# Mutating a nanobody against an archaeal DUF3303 protein

The surface this nanobody covers on its target, a DUF3303 domain-containing protein from Archaea, is mostly helical. Acidic and basic side chains surround a few hydrophobic ones, and a loop tryptophan and arginine lie at the edge.

Target sequence: MDMTLAFLVFYKIRALSNQEKEDAKREWEDFKAKLPSDMRIIGEYEHAWGSDYNGVFILETDNMSSFLSWWPKFRDLTRWYVTETRTITCTKA

Starting nanobody (VHH): QVQLQESGGGLVQPGGSLRLSCAASGSLGDMYSVGWYRQVPGKERELVATISLTGFLSFADSARGRFTISRGNAKNTVYLQMNNLKPEDTAVYYCWSRSLDNPEVRTWGQGTQVTVSS

Folding the sequences together gives this model.
Amino acid sequence: MDMTLAFLVFYKIRALSNQEKEDAKREWEDFKAKLPSDMRIIGEYEHAWGSDYNGVFILETDNMSSFLSWWPKFRDLTRWYVTETRTITCTKA
Amino acid sequence: QVQLQESGGGLVQPGGSLRLSCAASGSLGDMYSVGWYRQVPGKERELVATISLTGFLSFADSARGRFTISRGNAKNTVYLQMNNLKPEDTAVYYCWSRSLDNPEVRTWGQGTQVTVSS
């Protein structure tokens, strides 16, 4: 039985200049536009309160292999400013 | 002094092409990521293109479809191919690089002039 997996990716980012924020945003938007067709970002949220993470995004896929091949590319793109990640892997209820 | 060195700038007619190079000197190691900025005097620098370690490309809207960026066979060289150049592409072009060892820090080149005029 195939199940939808959800990955809640919490992240911390270092302090960035305004130019660095613009660069990071452009890179991320272009990267999201190339997301594999069997993966979906269903939400992106910035921290309001209650955690020391700066934000979270939620990925869904039916295919764990797609996430595993995607993850190193995501980390390669973002390691210049993302200092920590924590991923909580869930099955969709 | 270990630095990035740009080359390939010059004068070109509208519609023409130029290929810029960015090469690391010394012991910088492999470039983790490379970007190109350009600056028209009196204006803020703008990002033109980037290439990640895994080869993912990102472009400013003004460059998309006309410019491409690629790595050379050695991982210390990157090229910016600029096609269908327009007068508004006239600027000083700067490369920058981040190393795998310290990806938070950028090393900058000295810049190369690109002039597009008839």
């Amino acid at each position: 039985m195939d199940m939808t997996l959800a990955f809640l990716v919490f992240y911390k980012i270092r302090a960035l200049s305004n130019q660095e924020k613009e660069d990071a945003k452009r890179e991320w938007e272009d990267f999201k536009a190339k997301l594999p067709s069997d993966m979906r970002i269903i939400g992106e949220y910035e921290h309001a309160w209650g955690s020391d993470y700066n934000g979270v995004f939620i990925l869904e896929t039916d295919n764990m292999s797609s996430f595993l091949s995607w993850w190193p590319k995501f980390r390669d793109l973002t390691r210049w400013y993302v200092t920590e990640t924590r991923t909580i892997t869930c099955t969709k209820a | 002094q270990v630095q990035l060195q740009e080359s390939g700038g010059g004068l070109v007619q509208p519609g023409g092409s130029l290929r810029l190079s960015c090469a690391a000197s010394g012991s910088l190691g492999d470039m983790y990521s490379v970007g190109w900025y350009r600056q028209v005097p009196g204006k803020e620098r703008e990002l033109v293109a980037t290439i990640s370690l895994t080869g993912f490309l990102s472009f400013a809207d003004s460059a998309r479809g006309r410019f491409t960026i690629s790595r050379g066979n050695a991982k210390n060289t990157v090229y910016l191919q600029m096609n269908n150049l327009k007068p508004e592409d006239t600027a000083v072009y700067y490369c920058w690089s981040r190393s795998l060892d310290n990806p938070e820090v950028r090393t900058w080149g000295q810049g190369t002039q690109v002039t597009v005029s008839s």

Numbering is sequential along each chain, with no antibody scheme. All structures and binding effects here are computed, and only experiments could confirm them.

Initially, the binder's CDR2 lies against target E27, D30, F31, K34 and D76. Binder Y32 in CDR1 covers target D76, R79 and W80, while CDR3 reaches target R14, D23 and W80. Each step mutates the best design so far, called the parent.

## Step 1: M31L

M31L leaves predicted binding essentially unchanged. Neither hydrophobic side chain makes steady target contact from this CDR1 position. Binder Y32 gains a hydrogen bond to the target's L77 backbone, to no evident benefit, and the parent stays.

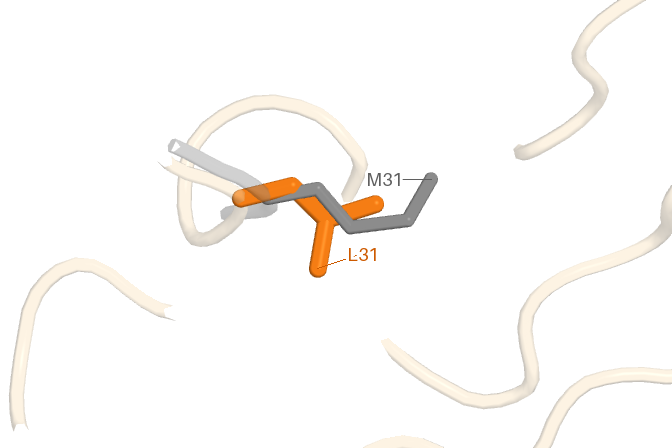
M31L has no target residue near enough to draw; close-ups show old side chains in gray, new ones in orange and target residues in blue. Each close-up shows one of several predicted models, with close polar atoms joined by dashes; the discussion ignores those that don't recur across predictions.

## Step 2: Y32F, L53P, F56M

Together, Y32F, L53P and F56M make predicted binding far weaker, with no reliable pose. In the parent, binder Y32 hydrogen-bonds to the target's D76 backbone, L53 grazes D76, and F56 rests on target D30, F31 and K34. Losing a hydroxyl, constraining CDR2 with proline or removing a ring could each contribute. All are discarded.

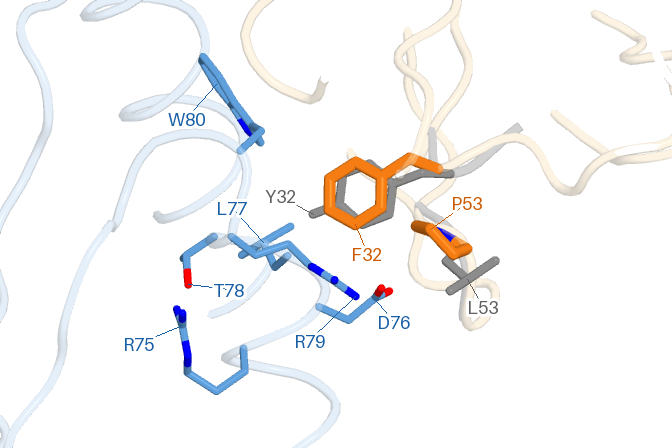
Y32F and L53P with target D76, R79 and W80.

## Step 3: S52F, T54K, V105T

Predicted binding is stronger with S52F, T54K and V105T, and this design becomes the parent. Binder S52 had no steady contact, whereas phenylalanine reaches target E27 and L77, and binder F56 now meets L77 too. Position 54 moves from target D76 to K73, while CDR3 position 105 remains out of contact. Covering the hydrophobic L77 plausibly helps, though no mutation is tested alone.

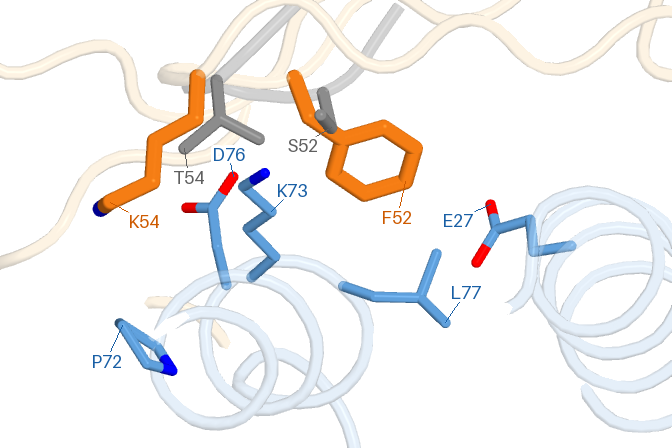
S52F and T54K with target E27, K73, D76 and L77.

## Step 4: L53F, S58N

L53F with S58N is expected to hurt badly, and the pair is dropped. Binder L53 only brushes target D76, but S58 sits against target E27 and hydrogen-bonds to D30. Either larger side chain might crowd CDR2, though the variant's placement is too uncertain to tell.

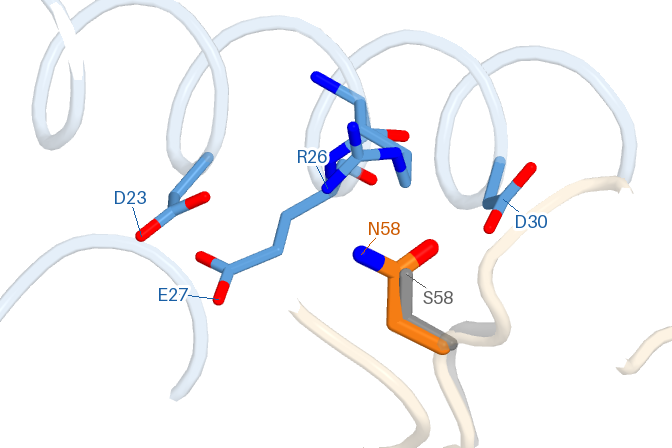
S58N, overlaid on the parent's pose, with target E27 and D30.

## Step 5: R98V, R106K

R98V and R106K sharply weaken predicted binding and are rejected. In the parent's CDR3, R98 lies on target W80 and R106 forms a salt bridge with target D23. Valine has much less reach, and lysine keeps the charge without arginine's flat, hydrogen-bonding tip. No trustworthy pose emerges to show which matters.

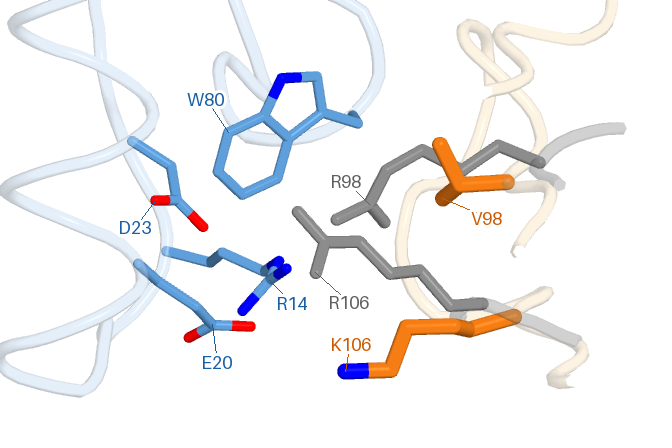
R98V and R106K, overlaid on the parent's pose, with target R14, D23 and W80.

## Step 6: F56Y, S58G

With F56Y and S58G, predicted binding is much weaker and the pose is uncertain. Binder F56 had covered target D30, F31 and L77, where an added hydroxyl may fit poorly. Glycine removes the serine hydroxyl beside target D30 and may loosen the backbone. The parent stands.

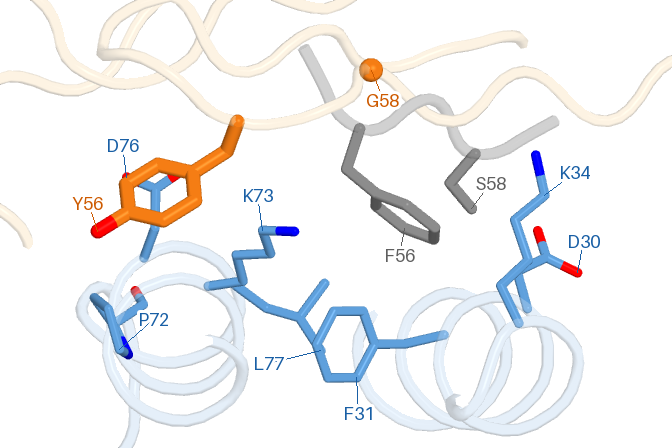
F56Y and S58G, overlaid on the parent's pose, with target D30, F31 and L77.

## Step 7: S58R

S58R alone is expected to hurt, so serine stays. A positive charge looks attractive beside target E27 and D30, yet the variant has no dependable pose. With the asparagine and glycine variants, this suggests that the site favors serine's particular combination of small size and a hydroxyl.

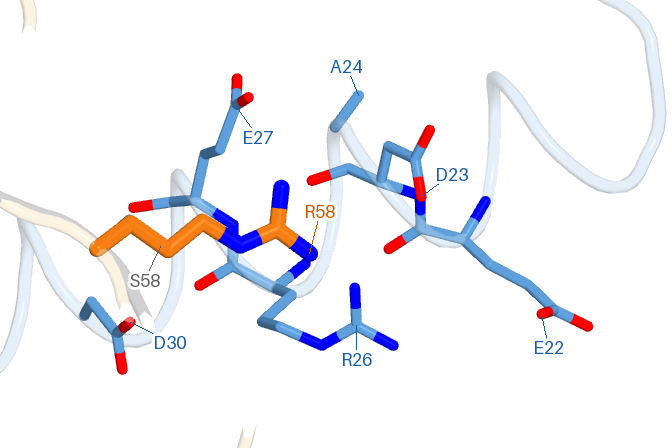
S58R, overlaid on the parent's pose, with target R26, E27 and D30.

## Step 8: P103T

P103T makes little difference to predicted binding and is not kept. The CDR3 proline touches target R79 and W80, while threonine retains only W80. Binder K54 gains contact with target P72 and a backbone hydrogen bond to D76, possibly offsetting the loss.

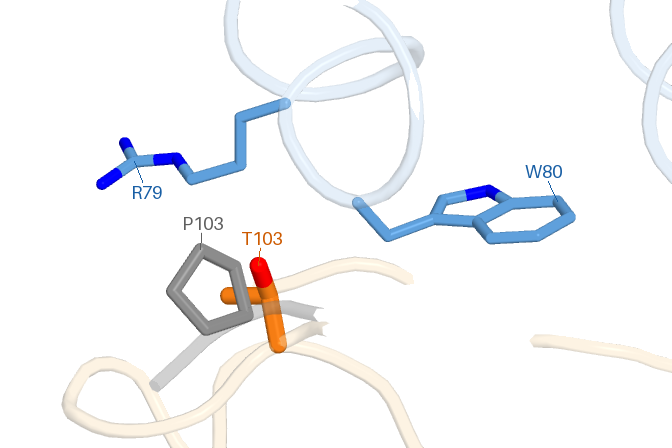
P103T with target R79 and W80.

## Step 9: L53I

Predicted binding holds level with L53I. The binder's leucine hardly meets target D76, and isoleucine makes no steady contact, so little is at stake in exchanging these isomers. The parent is retained.

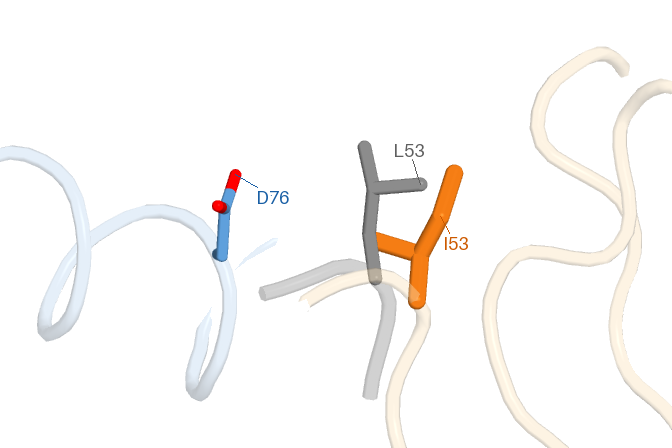
L53I with target D76.

## Step 10: F56L

F56L is neutral for predicted binding and is not adopted. Leucine keeps contact with target F31 but gives up D30 and L77, so the ring appears dispensable. Elsewhere, binder F52 leaves target E27, binder L100 meets target R79, and binder E104 trades a backbone hydrogen bond to target R14 for a salt bridge.

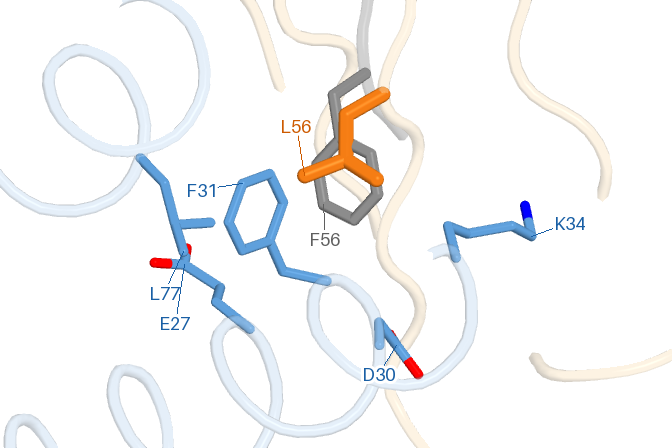
F56L with target D30, F31 and L77.

## Step 11: Y32L, R98Y

Combining Y32L and R98Y makes predicted binding far weaker, without a credible pose. Binder Y32 and R98 both lie against target W80, and Y32 also hydrogen-bonds to its backbone and covers D76 and R79. Changing both probably disrupts this patch. Neither mutation is kept.

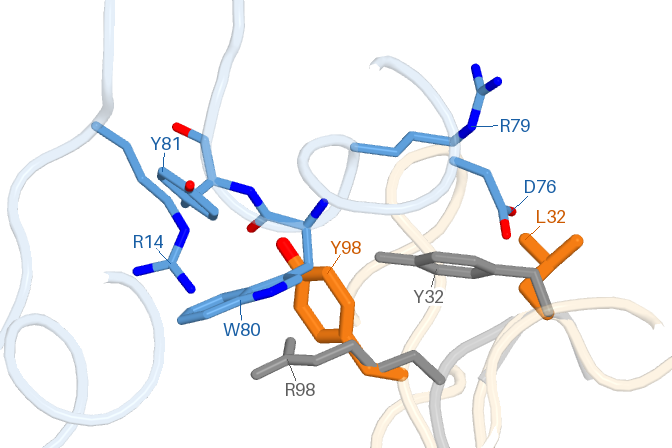
Y32L and R98Y, overlaid on the parent's pose, with target D76, R79 and W80.

## Step 12: R98S

On its own, R98S is expected to hurt severely, and it is discarded. Removing a positive charge near target R14 might seem useful, but the complex can no longer be modelled reliably. Arginine's contact with the ring of target W80 probably outweighs that repulsion, consistent with the valine and tyrosine variants.

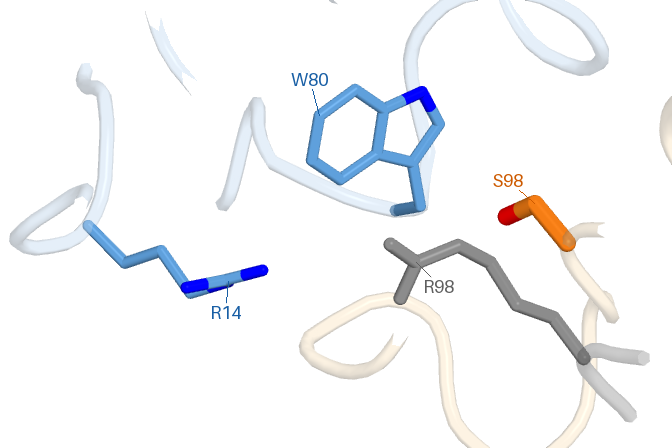
R98S with target R14 and W80.

## Step 13: F52G, P103A

Predicted binding weakens with F52G and P103A, so the parent remains. Glycine loses the contacts with target E27 and L77, and alanine keeps W80 but loses R79. New hydrogen bonds from binder Y32 to the target backbone do not compensate. Since P103T lost R79 harmlessly, position 52 is the likelier cause.

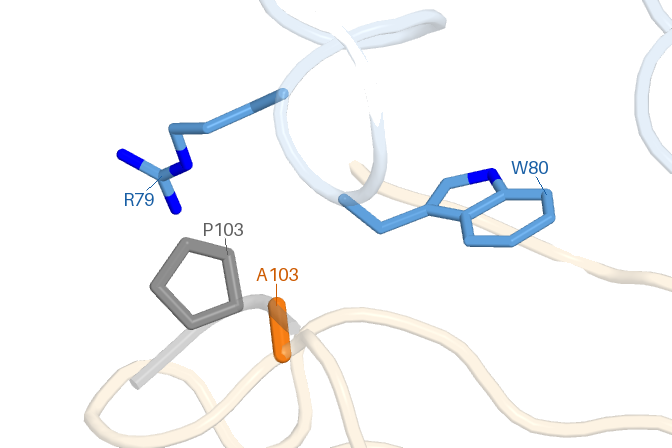
P103A with target R79 and W80.

## Step 14: F56A

F56A strengthens predicted binding and gives the next parent. Like leucine, alanine touches only target F31, releasing D30 and L77. Binder K54 gains contacts with target P72 and D76, but these also appeared in step 8 without benefit. A smaller side chain may let CDR2 settle more comfortably, though the contacts do not establish why.

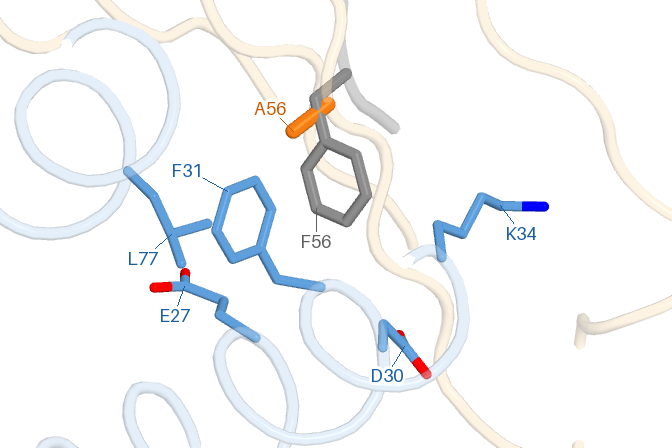
F56A with target D30, F31 and L77.

## Step 15: E104S

E104S is expected to help and is carried forward. Both glutamate and serine touch target R14 from CDR3, so a negative charge seems unnecessary here. Binder Y32 gains the hydrogen bond to the target's L77 backbone that brought no benefit in step 1, leaving the improvement largely unexplained.

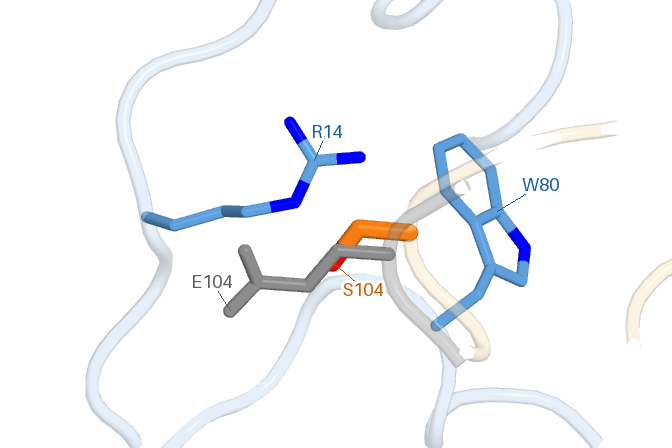
E104S with target R14 and W80.

## Step 16: F52L, L57W

The pair F52L and L57W gives stronger predicted binding and becomes the parent. Binder L57 merely grazed target D30, but tryptophan spans E27, D30, F31 and L77 and hydrogen-bonds to D30. Its broad ring and polar NH suit this mixed hydrophobic and acidic patch.

Leucine at binder position 52 keeps target D76 and L77 but releases E27, which binder L47 and T50 now engage. L47 also gains a backbone hydrogen bond to target R26, while binder Y32 loses its hydrogen bonds to the target backbone. The smaller residue at 52 may make room for tryptophan, so the credit belongs to the pair.

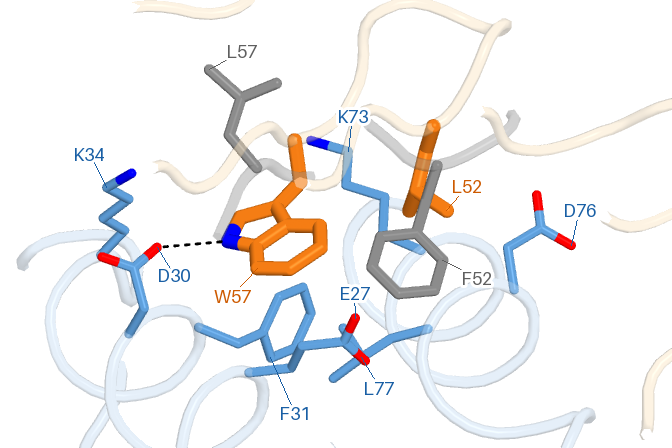
F52L and L57W with target E27, D30, F31, D76 and L77.

## Step 17: Y32R, F59L

Y32R plus F59L is expected to hurt greatly, and both are rejected. Binder Y32 rests on target D76 and R79, and binder F59 on target R26 and D30. Both rings disappear, and the new arginine could repel R79, but no clear pose is available to check this.

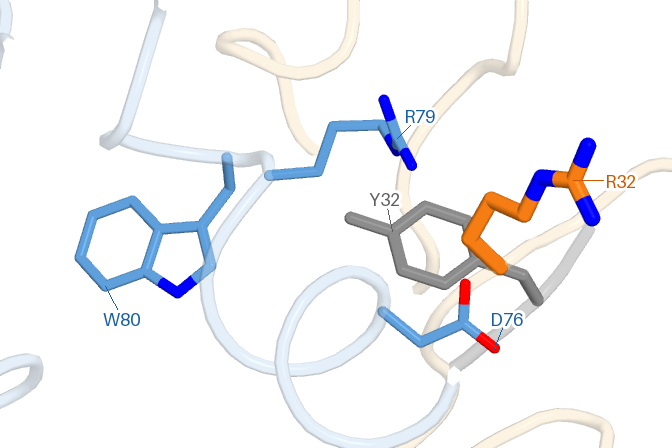
Y32R with target D76, R79 and W80.

## Step 18: K54T, W57L, S104G

Predicted binding is much weaker after K54T, W57L and S104G, and the pose becomes doubtful. Binder K54 only skims target D76, as S104 does target R14 and W80. Losing W57's broad coverage around target F31 is the obvious suspect, although the other mutations may contribute. The parent is unchanged.

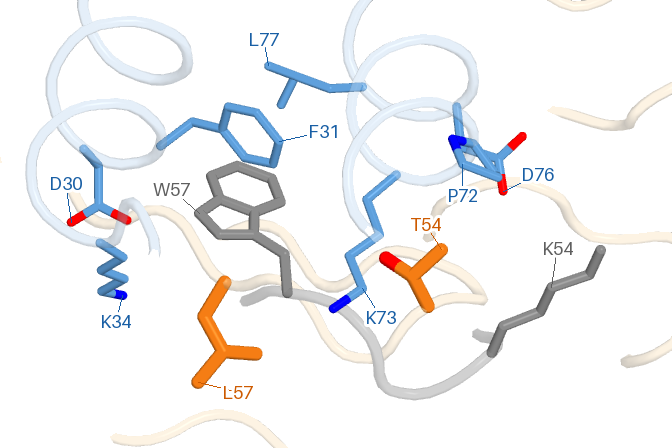
W57L and K54T, overlaid on the parent's pose, with target D30, F31, D76 and L77.

## Step 19: L52F, W57L, N102R

L52F, W57L and N102R weaken predicted binding and are not kept. Binder position 102 makes no steady contact either way, and the other mutations undo step 16. F52 regains target E27, L57 scarcely reaches target D30, and binder L47 and T50 lose their added contacts. Binder Y32's hydrogen bonds to the target backbone return, apparently without making up the difference.

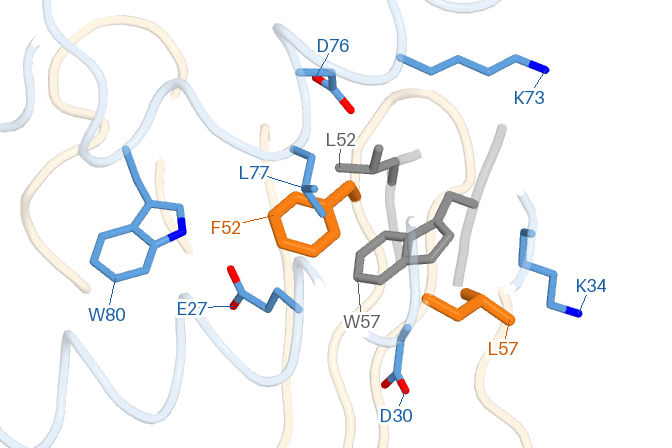
L52F and W57L with target E27, D30, D76 and L77.

## What this target wants from a binder

The best design comes from step 16 and carries S52L, T54K, F56A, L57W, E104S and V105T. Its modelled interface is confident, and its predicted binding is far stronger than at the start.

Final sequence: QVQLQESGGGLVQPGGSLRLSCAASGSLGDMYSVGWYRQVPGKERELVATILLKGAWSFADSARGRFTISRGNAKNTVYLQMNNLKPEDTAVYYCWSRSLDNPSTRTWGQGTQVTVSS

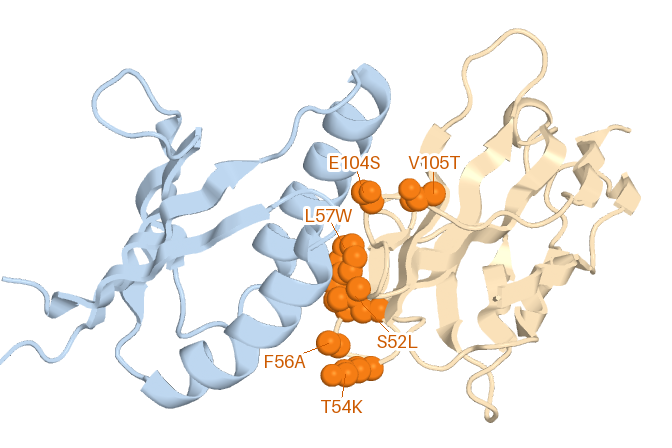
The final complex, with the target pale blue, the binder pale orange and mutated side chains as orange spheres.

In CDR2, the predictions favor tryptophan at 57, covering target F31 and L77 and hydrogen-bonding to D30, paired with leucine at 52 against target D76 and L77. They prefer small residues on either side of the tryptophan: alanine at 56 and serine at 58.

They also favor keeping binder R98 against target W80, with aromatic Y32 over target D76 and R79 and F59 over R26 and D30, though those rings were only changed alongside other mutations. The target's acids find polar partners: binder R106 and framework Y37 at D23, and binder T50 at E27. Binder positions 31, 53 and 103 tolerate the modest single swaps tried, and 104 prefers serine to glutamate.

The predictions argue against shortening binder R98, enlarging S58 or undoing the L52 and W57 pair. Above all, avoid choosing by charge alone: on this surface, side-chain fit appears to matter more than the nearest opposite charge.